Shaping a minibinder against dTTP/UTP pyrophosphatase

The starting design, a 93-residue minibinder, lays two helices against a dTTP/UTP pyrophosphatase from Eubacteriales. All structures here are computed rather than measured, as is every verdict on whether a change strengthens, weakens or preserves binding.

Target: MPKKVGVVEKRGMTLEKRRLILASASPRRREILADMGLRFQVLPACGEEKLETADPVEAVKSLALQKAREVADRTKEPALVIGSDTVVASGNKILGKPQDKEDAFRMLKELQGASHMVYTGVAVIDTVTGGLLVHFAEGTKVSMYPMTDAWIRSYIGTGEPMDKAGAYAIQGGCMPYIREIQGEYTTVVGFPAARFYQELLKMGVDLQKPEEEEYYEF

Starting design: GVSAEEVMRLFYEFLEALEGLIELTEEAGEDPELAERYKRLKELKSEFKRRFRSLTERLFSAKDRGDEEAAERVAEEMAELTRELVEEVERAQ

This is the structural model for those sequences.
């Protein structure tokens, strides 16, 4: 029994949907996006990071953009490409990953018993328009209990600090010394989930798609 | 003033229409005039995407500085870019 044939005018181009691509190798960012219920592809940026500023906010925004642009420039399908970068800032000084155990000790001595900022930058590039859709930095204040020198050296001995900005992880062995935070928790972990969602909503991107739809409409 | 979000959406919508036009021109085929039109439309898409990318970066830079006048000026430039693209696409047809 033949179906009734209607005239269906399909646009020759259907670019309303985009894949979501995370331009980061970070397991923590991947976990945060997955915990948001998002489906995405991971394509890490591999280029040399070029930092031209000492300002923590501008640094994370610049590096987030660099990562997103590298991946977006080599992405041919319709996609939203997410770049991100995280720094620990004490007194507007960026604390990177420690160079060695003595550097890690110095960093933790500076952070213990005090407050500091964690900034995470996010850039989202839409490959269809080529344009920057979202670009921001989110900051969360972290306050720590005092640490003894002996405890700091024991923590460094675990190895956990050595691949972390500021020589610590909020979700690791340093957890008993995190007194409080003011701001988004996920920013400190490595991706400002709430701010990211809200900035996309402002741009008309609704990430609340049903489970059976694997693309995000724009 | 026109909001930046509205201008970005407008540019996306027009670029999407341009992509559709490019596909239709390619499908219509082997006519030399259509081949030349196809090439021109692709060149316009590439050029205008590049210019739009630059403007969006300037927009966010202005917003970061809190420079509302600069942000509004960039949004106006984005609107002008979109109008220029419309005109160039019409000429290429």
């Amino acid at each position: 029994m033949p179906k009734k044939v209607g005239v269906v005018e399909k646009r020759g181009m259907t670019l309303e949907k985009r894949r979501l691509i995370l331009a980061s190798a970070s397991p923590r960012r991947r976990e945060i996006l997955a915990d948001m219920g998002l489906r995405f592809q991971v394509l890490p940026a591999c280029g040399e990071e070029k930092l031209e500023t000492a300002d923590p906010v501008e640094a994370v925004k610049s590096l987030a953009l660099q990562k997103a642009r590298e991946v977006a420039d080599r992405t041919k399908e319709p996609a939203l490409v997410i770049g991100s970068d995280t720094v620990v800032a004490s007194g507007n000084k960026i604390l990177g990953k420690p160079q060695d155990k003595e550097d890690a000790f110095r960093m933790l001595k500076e952070l213990q018993g005090a407050s500091h900022m964690v900034y995470t930058g996010v850039a989202v590039i839409d490959t269809v328009t080529g344009g920057l859709l979202v670009h921001f930095a989110e900051g969360t204040k972290v306050s720590m209990y005092p640490m003894t020198d002996a405890w700091i050296r024991s923590y460094i001995g675990t190895g956990e600090p050595m691949d972390k900005a500021g020589a610590y992880a909020i979700q690791g062995g340093c957890m008993p010394y995190i007194r409080e935070i003011q701001g988004e928790y996920t920013t400190v972990v490595g991706f400002p989930a709430a701010r990211f969602y809200q900035e996309l909503l402002k741009m008309g991107v609704d990430l609340q798609k049903p489970e059976e739809e694997e693309y995000y409409e724009f | 003033g026109v909001s930046a979000e509205e201008v970005m959406r407008l540019f996306y919508e027009f670029l999407e229409a341009l992509e559709g036009l490019i596909e239709l021109t390619e499908e219509a085929g082997e006519d030399p005039e259509l081949a030349e039109r196809y090439k021109r439309l692709k060149e316009l898409k590439s050029e205008f995407k590049r210019r739009f990318r630059s403007l969006t970066e300037r927009l966010f830079s202005a917003k970061d500085r809190g420079d509302e006048e600069a942000a509004e000026r960039v949004a106006e430039e984005m609107a002008e870019l979109t109008r220029e693209l419309v005109e160039e696409v019409e000429r290429a047809q």

Both helices meet the target's loop around Thr129. The first also reaches the target's Leu15 and Met203, while the second follows the loop into a strand ending at His135. Each trial is compared with the baseline, the best design so far.

The binder's Lys49 touches the target's Thr129 and hydrogen-bonds to the backbone of Thr127 and Val128. Is Lys49 to Leu enhancing, neutral or detrimental? Enhancing, by prediction, so it enters the baseline. Leucine keeps only the Thr129 contact, but the binder shifts and its Tyr12 hydrogen-bonds to the target's Asp126 and Thr129, which may explain the gain.

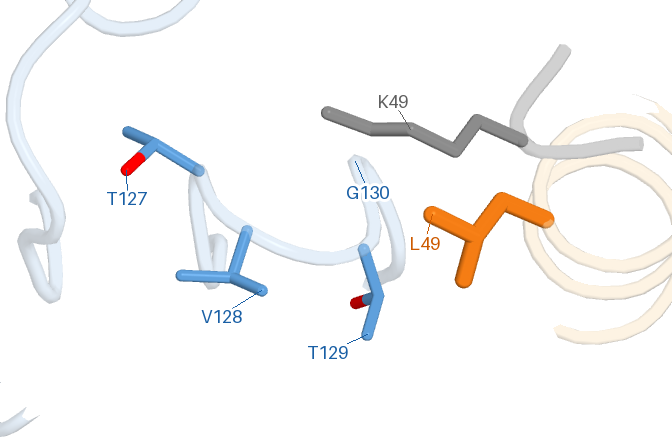
Lys49 to Leu beside target residues Thr127 to Gly130, with the old side chain gray, the new one orange and the target blue. These views use one predicted model apiece and draw its polar contacts as dashes; the text follows the consensus of the predictions, so the two can differ.

Besides those bonds, Tyr12 touches the target's Met13, Leu133 and Phe218; the binder's Ser61 has no steady partner. With Tyr12 to Phe and Ser61 to Glu, does the variant hold on as well? No, predicted binding is far weaker, and no reliable pose emerges. Either the missing hydroxyl or the added charge could be responsible.

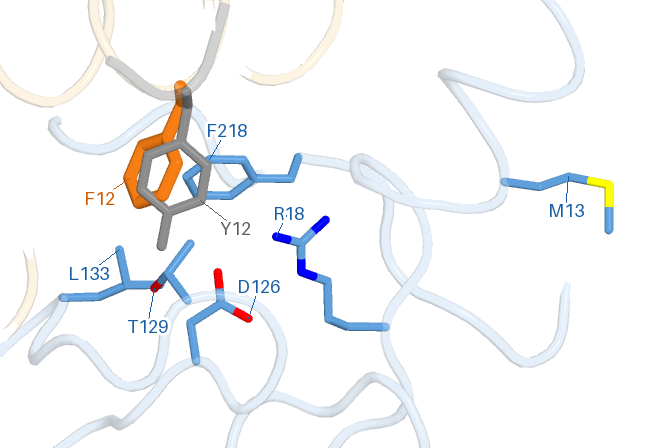
Tyr12 to Phe amid the target's Asp126, Thr129, Leu133 and Phe218.

The binder's Met8 rests on the target's Met203. Would dropping Met8 to Tyr mean missing a better binder? No, it is predicted to bind about the same. Tyrosine adds contact with the target's Leu133 and a backbone hydrogen bond at Leu132, perhaps offset by the binder's Arg9 leaving the target's Lys202 and Met203.

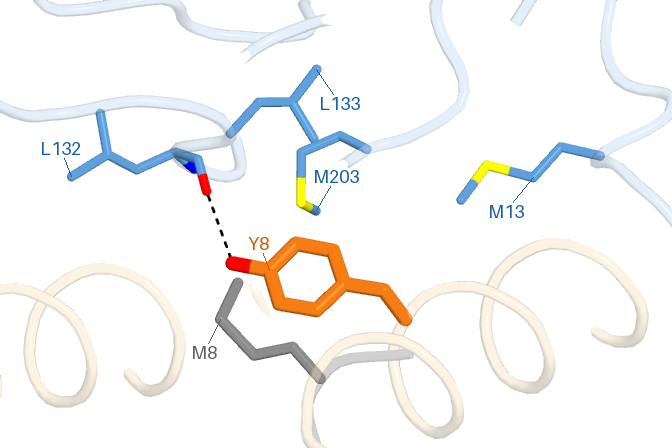
Met8 to Tyr near the target's Leu132, Leu133 and Met203.

The binder's Glu16 touches the target's Gly12 and Met13, and its Phe60 covers the strand from Leu132 to His135. What do Glu16 to Tyr and Phe60 to Ile do to the interaction? They loosen it greatly in the prediction, leaving no dependable pose. Isoleucine may cover the strand poorly, though the two effects cannot be separated.

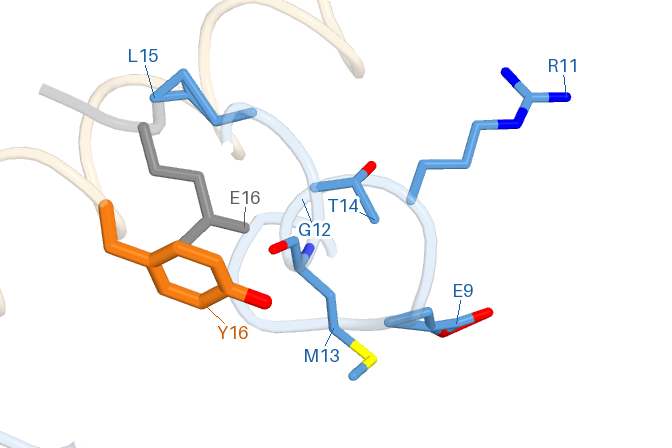
Glu16 to Tyr beside target residues Arg11 to Leu15.

The binder's Leu15 touches the target's Thr14. Which way does binding move with Leu15 to Phe? Upward, as modelled, and the baseline adopts it. The ring lies against the target's Val128 and Thr129, probably covering nonpolar surface that leucine was missing.

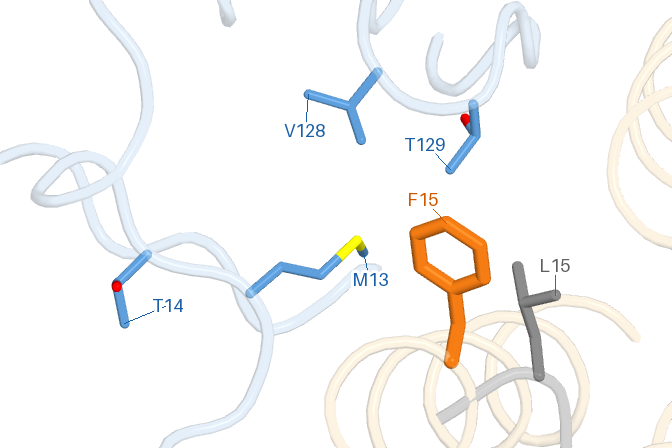
Leu15 to Phe with the target's Thr14, Val128 and Thr129.

The binder's Arg53 touches the target's Gly130 and sits near the like-charged Arg69. Does binding drop with Arg53 to Thr? Yes, predicted binding drops sharply. Threonine keeps Gly130 and hydrogen-bonds to the target's Thr129 backbone, but the binder moves and its Phe15 leaves the loop. That loss may outweigh any relief from repulsion.

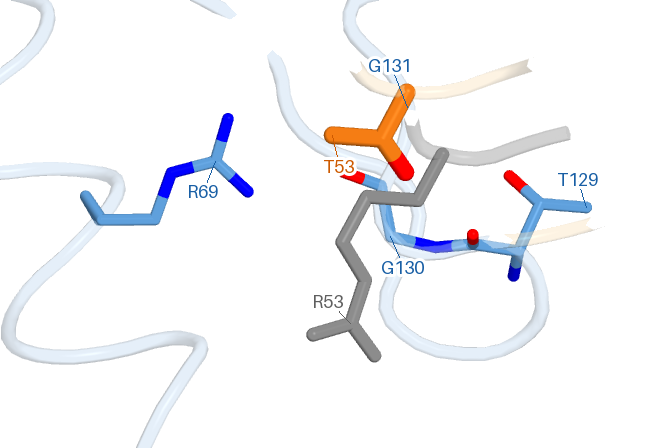
Arg53 to Thr near the target's Arg69, Thr129 and Gly130.

The binder's Glu16 now grazes the target's Arg18, and its Phe52 lies on Thr129 and Gly131. How would you classify Glu16 to His with Phe52 to Asn? Strongly detrimental, by prediction. Histidine meets the target's Leu15 and asparagine bonds to the Thr129 backbone, while the binder's Tyr12 switches partners. A small polar group may be a poor substitute for the ring, though neither change is isolated.

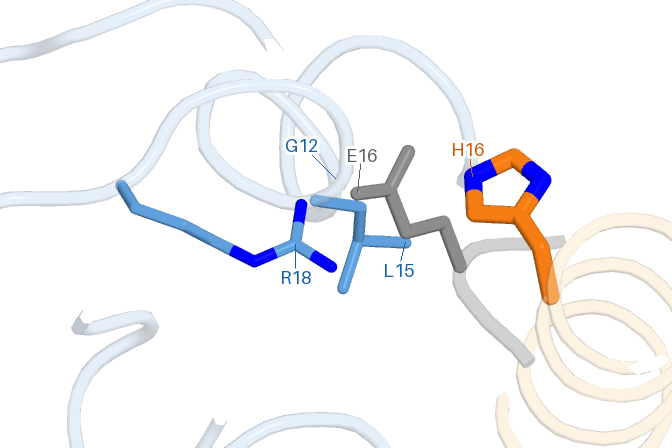
Glu16 to His near the target's Gly12, Leu15 and Arg18.

The binder's Leu21 makes no lasting target contact. Does the Leu21 to Phe variant still hold on as well? No, it is expected to hold far less well, and no trustworthy pose is found. The contacts offer no explanation; the bulkier ring might disturb the binder's own packing.

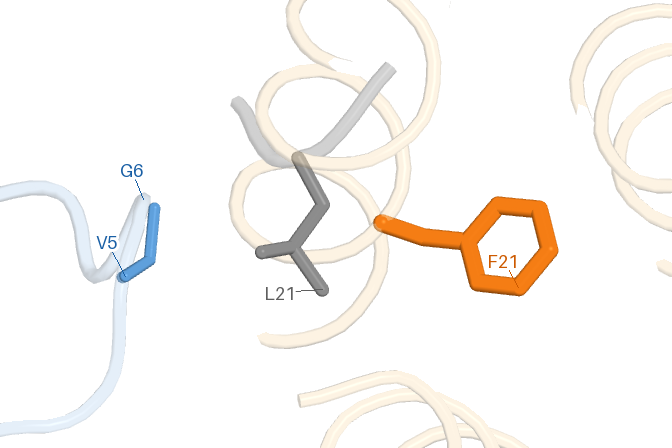
Leu21 to Phe near the target's Val5 and Gly6, with the variant overlaid on the earlier pose.

The binder's Glu5 touches the target's Met203, and its Tyr12 bonds to Asp126 and Thr129. Would discarding Glu5 to Ser with Tyr12 to Arg cost us a better binder? No, predicted binding declines. Serine keeps Met203, while arginine touches the target's Thr129 and Phe218 without tyrosine's bonds. It also approaches the target's Arg18, so repulsion may contribute.

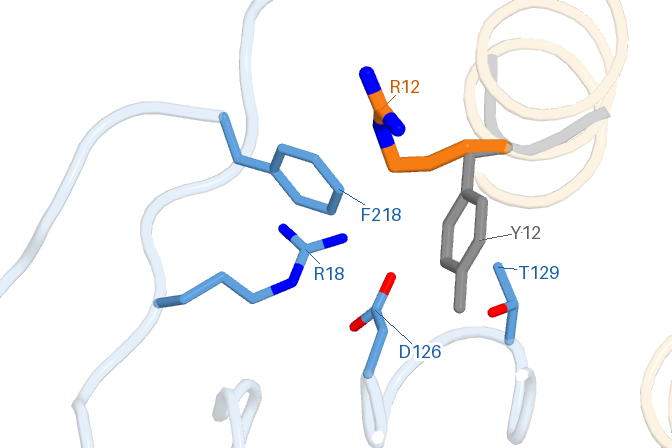
Tyr12 to Arg among the target's Arg18, Asp126, Thr129 and Phe218, with the old binder overlaid on the new pose.

The binder's terminal Gln93 has no steady target partner. What does Gln93 to Asn do? Nothing notable; the modelled interaction holds, and the baseline stays. Asparagine finds no partner either, which probably explains the indifference.

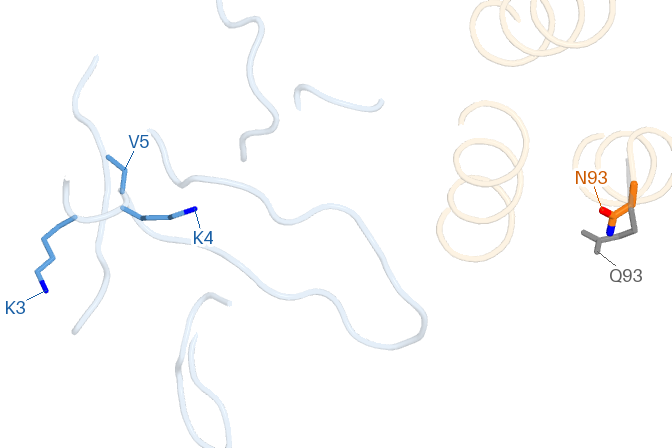
Gln93 to Asn near the target's Lys3, Lys4 and Val5.

The binder's Phe60 spans the target's Leu132 to His135. Where does binding go with Phe60 to His? Steeply downward, in the prediction. Histidine hydrogen-bonds to the Leu132 backbone but loses Leu133, and the binder's Thr56 leaves the target's Gly131. This largely hydrophobic strand seems to prefer a larger, nonpolar ring.

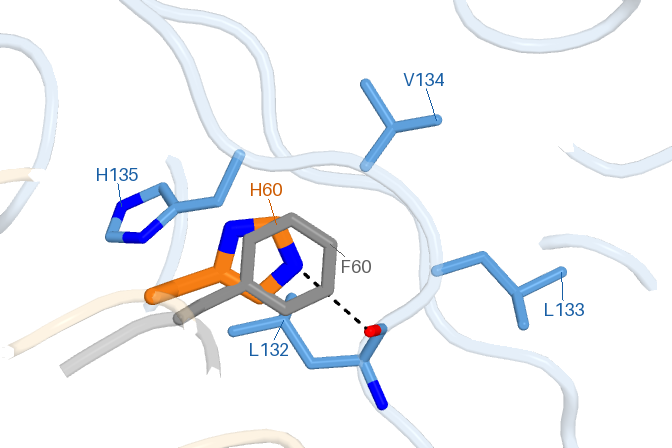
Phe60 to His against target residues Leu132 to His135.

The binder's Leu49 touches the target's Thr129, and its Asp64 forms a salt bridge with Lys61. Does binding drop with Leu49 to Lys and Asp64 to Ser? No, predicted binding climbs, and both join the baseline. Lysine bonds to the target's Thr127 backbone and lies along the loop, while serine hydrogen-bonds to its Glu58 and Lys61. Since lysine fared worse than leucine earlier, serine may be helping by suiting both charges, but it is not tested alone.

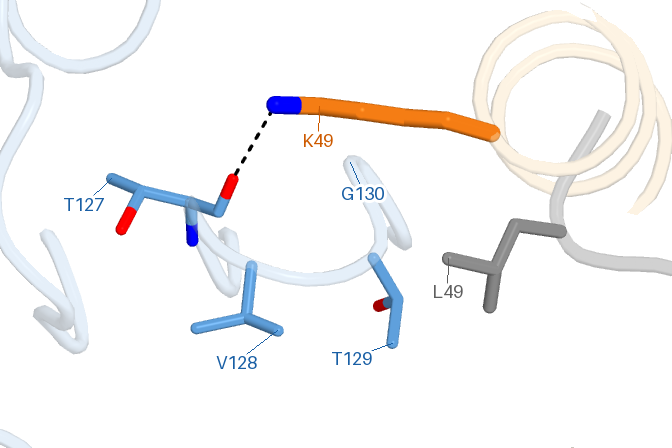
Leu49 to Lys beside target residues Thr127 to Gly130.

The binder's Phe15 covers the target's Val128 and Thr129. Is Phe15 to Met enhancing, neutral or detrimental? Neutral, by prediction, so phenylalanine stays. Methionine only brushes Val128, but the binder shifts and its Tyr12 reaches that residue, possibly compensating.

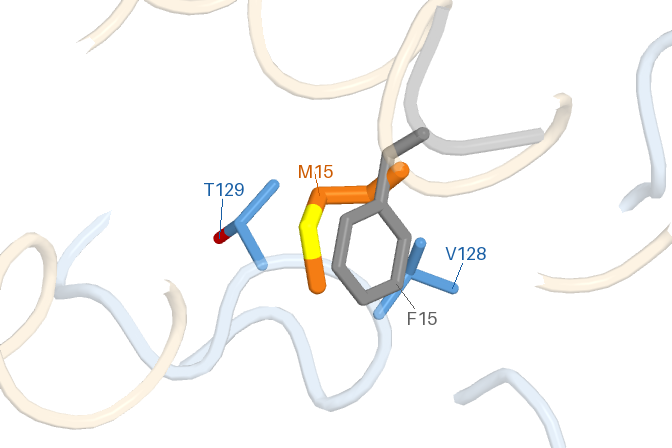
Phe15 to Met beside the target's Val128 and Thr129.

The binder's Tyr12 still bonds to the target's Asp126 and Thr129, and its Glu13 skims Val7. With Tyr12 to Asn and Glu13 to Ile, does the variant hold on as well? Yes, about as well in the model, leaving the baseline unchanged. Asparagine touches the target's Leu15, Thr129 and Phe218, and isoleucine meets its Val8 and Met13. The new packing may offset the lost bonds.

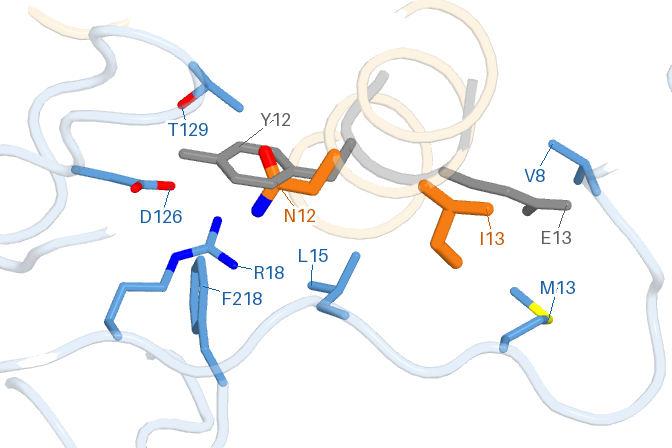
Tyr12 to Asn and Glu13 to Ile among the target's Val8, Met13, Leu15, Thr129 and Phe218.

The binder's Phe11 leans on the target's Thr129. Would skipping Phe11 to Met mean missing a better binder? No, predicted binding falls heavily. Methionine makes no steady contact, the binder's Tyr12 loses its bonds, and its Phe15 leaves the target's Val128. The ring probably helps seat this helix.

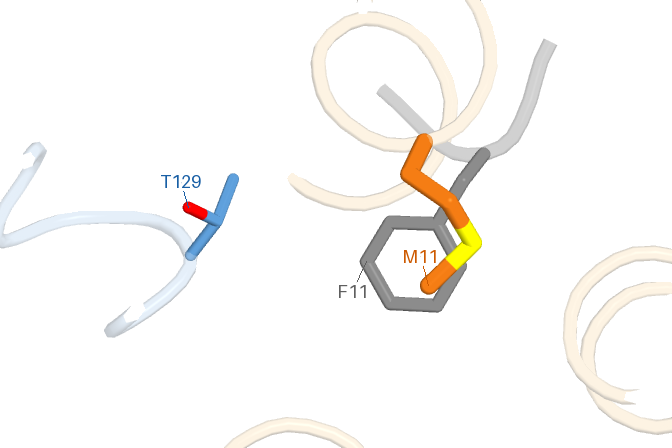
Phe11 to Met beside the target's Thr129.

The binder's Glu19 grazes the target's Val128, and its Phe60 covers the strand. What do Glu19 to Asp and Phe60 to Ala do? They greatly loosen the predicted interaction. Aspartate has no steady partner, and alanine only skims the target's Leu132 and His135. Uncovering the strand is the likelier cause, given the histidine result.

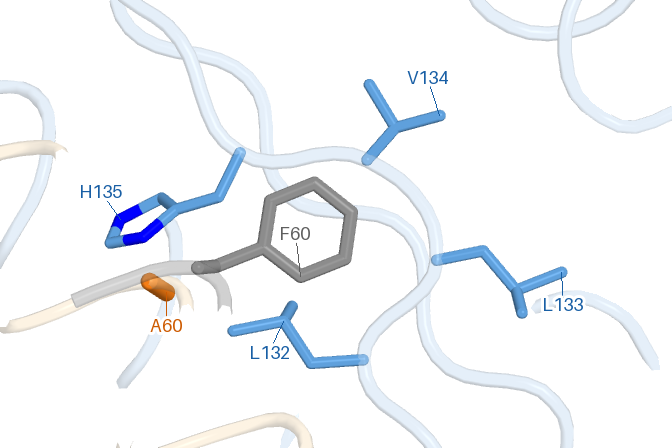
Phe60 to Ala opposite target residues Leu132 to His135.

The binder's Thr56 touches the target's Gly131 and bonds to the Leu132 backbone, next to the stretch under the binder's Phe60. Which way does binding move with Thr56 to Asn and Phe60 to His? Far downward, as computed. Asparagine preserves threonine's contacts, but histidine misses the target's Leu133 and Val134. Histidine is costly alone, so it probably explains much of this.

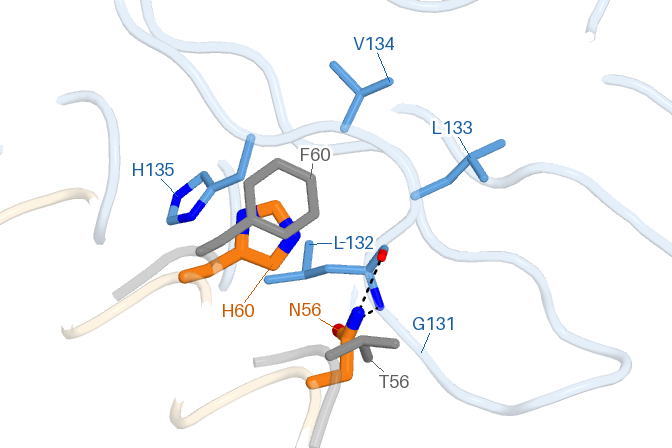
Thr56 to Asn and Phe60 to His along target residues Gly131 to His135.

The binder's Tyr12 bonds to the target's Asp126 and Thr129 and touches Leu133 and Phe218; its Phe14 has no steady partner. Does binding drop with Tyr12 to Val and Phe14 to Tyr? No, it is predicted to climb, and both enter the baseline. Valine keeps the target's Thr129 and Phe218, the new tyrosine brushes its Val5, and the binder's Arg9 gains the target's Met203. A compact side chain may let the helix settle better, though neither change can claim the credit.

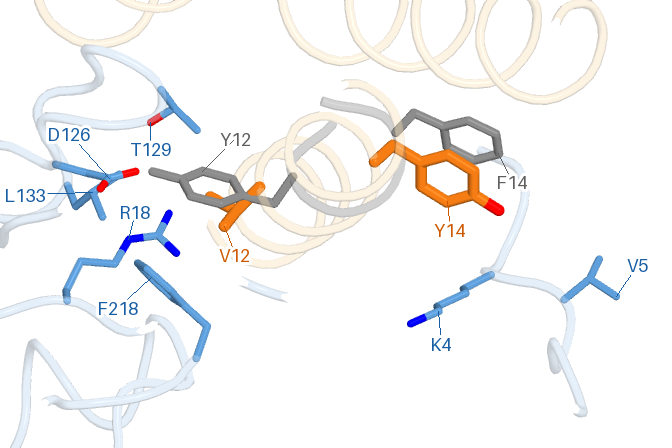
Tyr12 to Val and Phe14 to Tyr with the target's Val5, Asp126, Thr129 and Phe218.

This last baseline is the best design overall, with a confidently modelled interface and far better predicted binding than the start. It differs in the binder's Val12, Tyr14, Phe15 and Ser64, with position 49 back at lysine.

Final design: GVSAEEVMRLFVEYFEALEGLIELTEEAGEDPELAERYKRLKELKSEFKRRFRSLTERLFSAKSRGDEEAAERVAEEMAELTRELVEEVERAQ

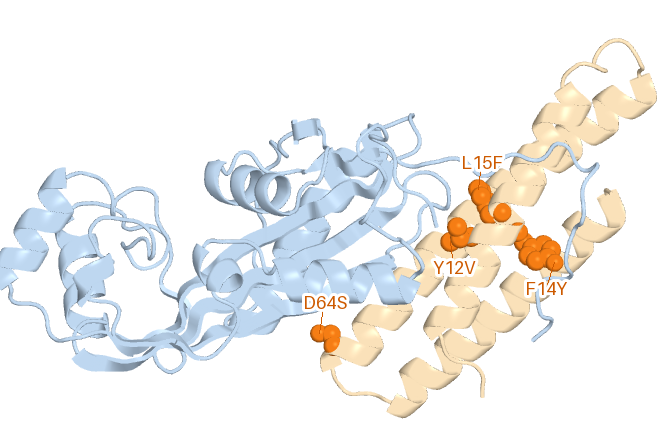
The final complex, with the target pale blue, the binder pale orange and side chains that differ from the start as orange spheres.

So what does this target want? The predictions favor nonpolar cover for its loop and strand: binder Phe11, Phe15 and probably Phe52 around the target's Thr129, and Phe60 across Leu132 to His135. Methionine also serves at binder position 15, but not at 11. Around these rings they favor keeping the binder's long Arg53, which ends up paired with the target's Asp73, and a small hydrogen-bonding Ser64 near the target's Glu58 and Lys61. Binder position 12 can do without tyrosine's hydrogen bonds, with valine favored alongside Tyr14.

The predictions argue against a smaller or more polar residue at binder position 60, threonine at 53, a bulky ring at 21 and, less certainly, a positive charge at 12. A new hydrogen bond, in these models, seldom repays lost packing.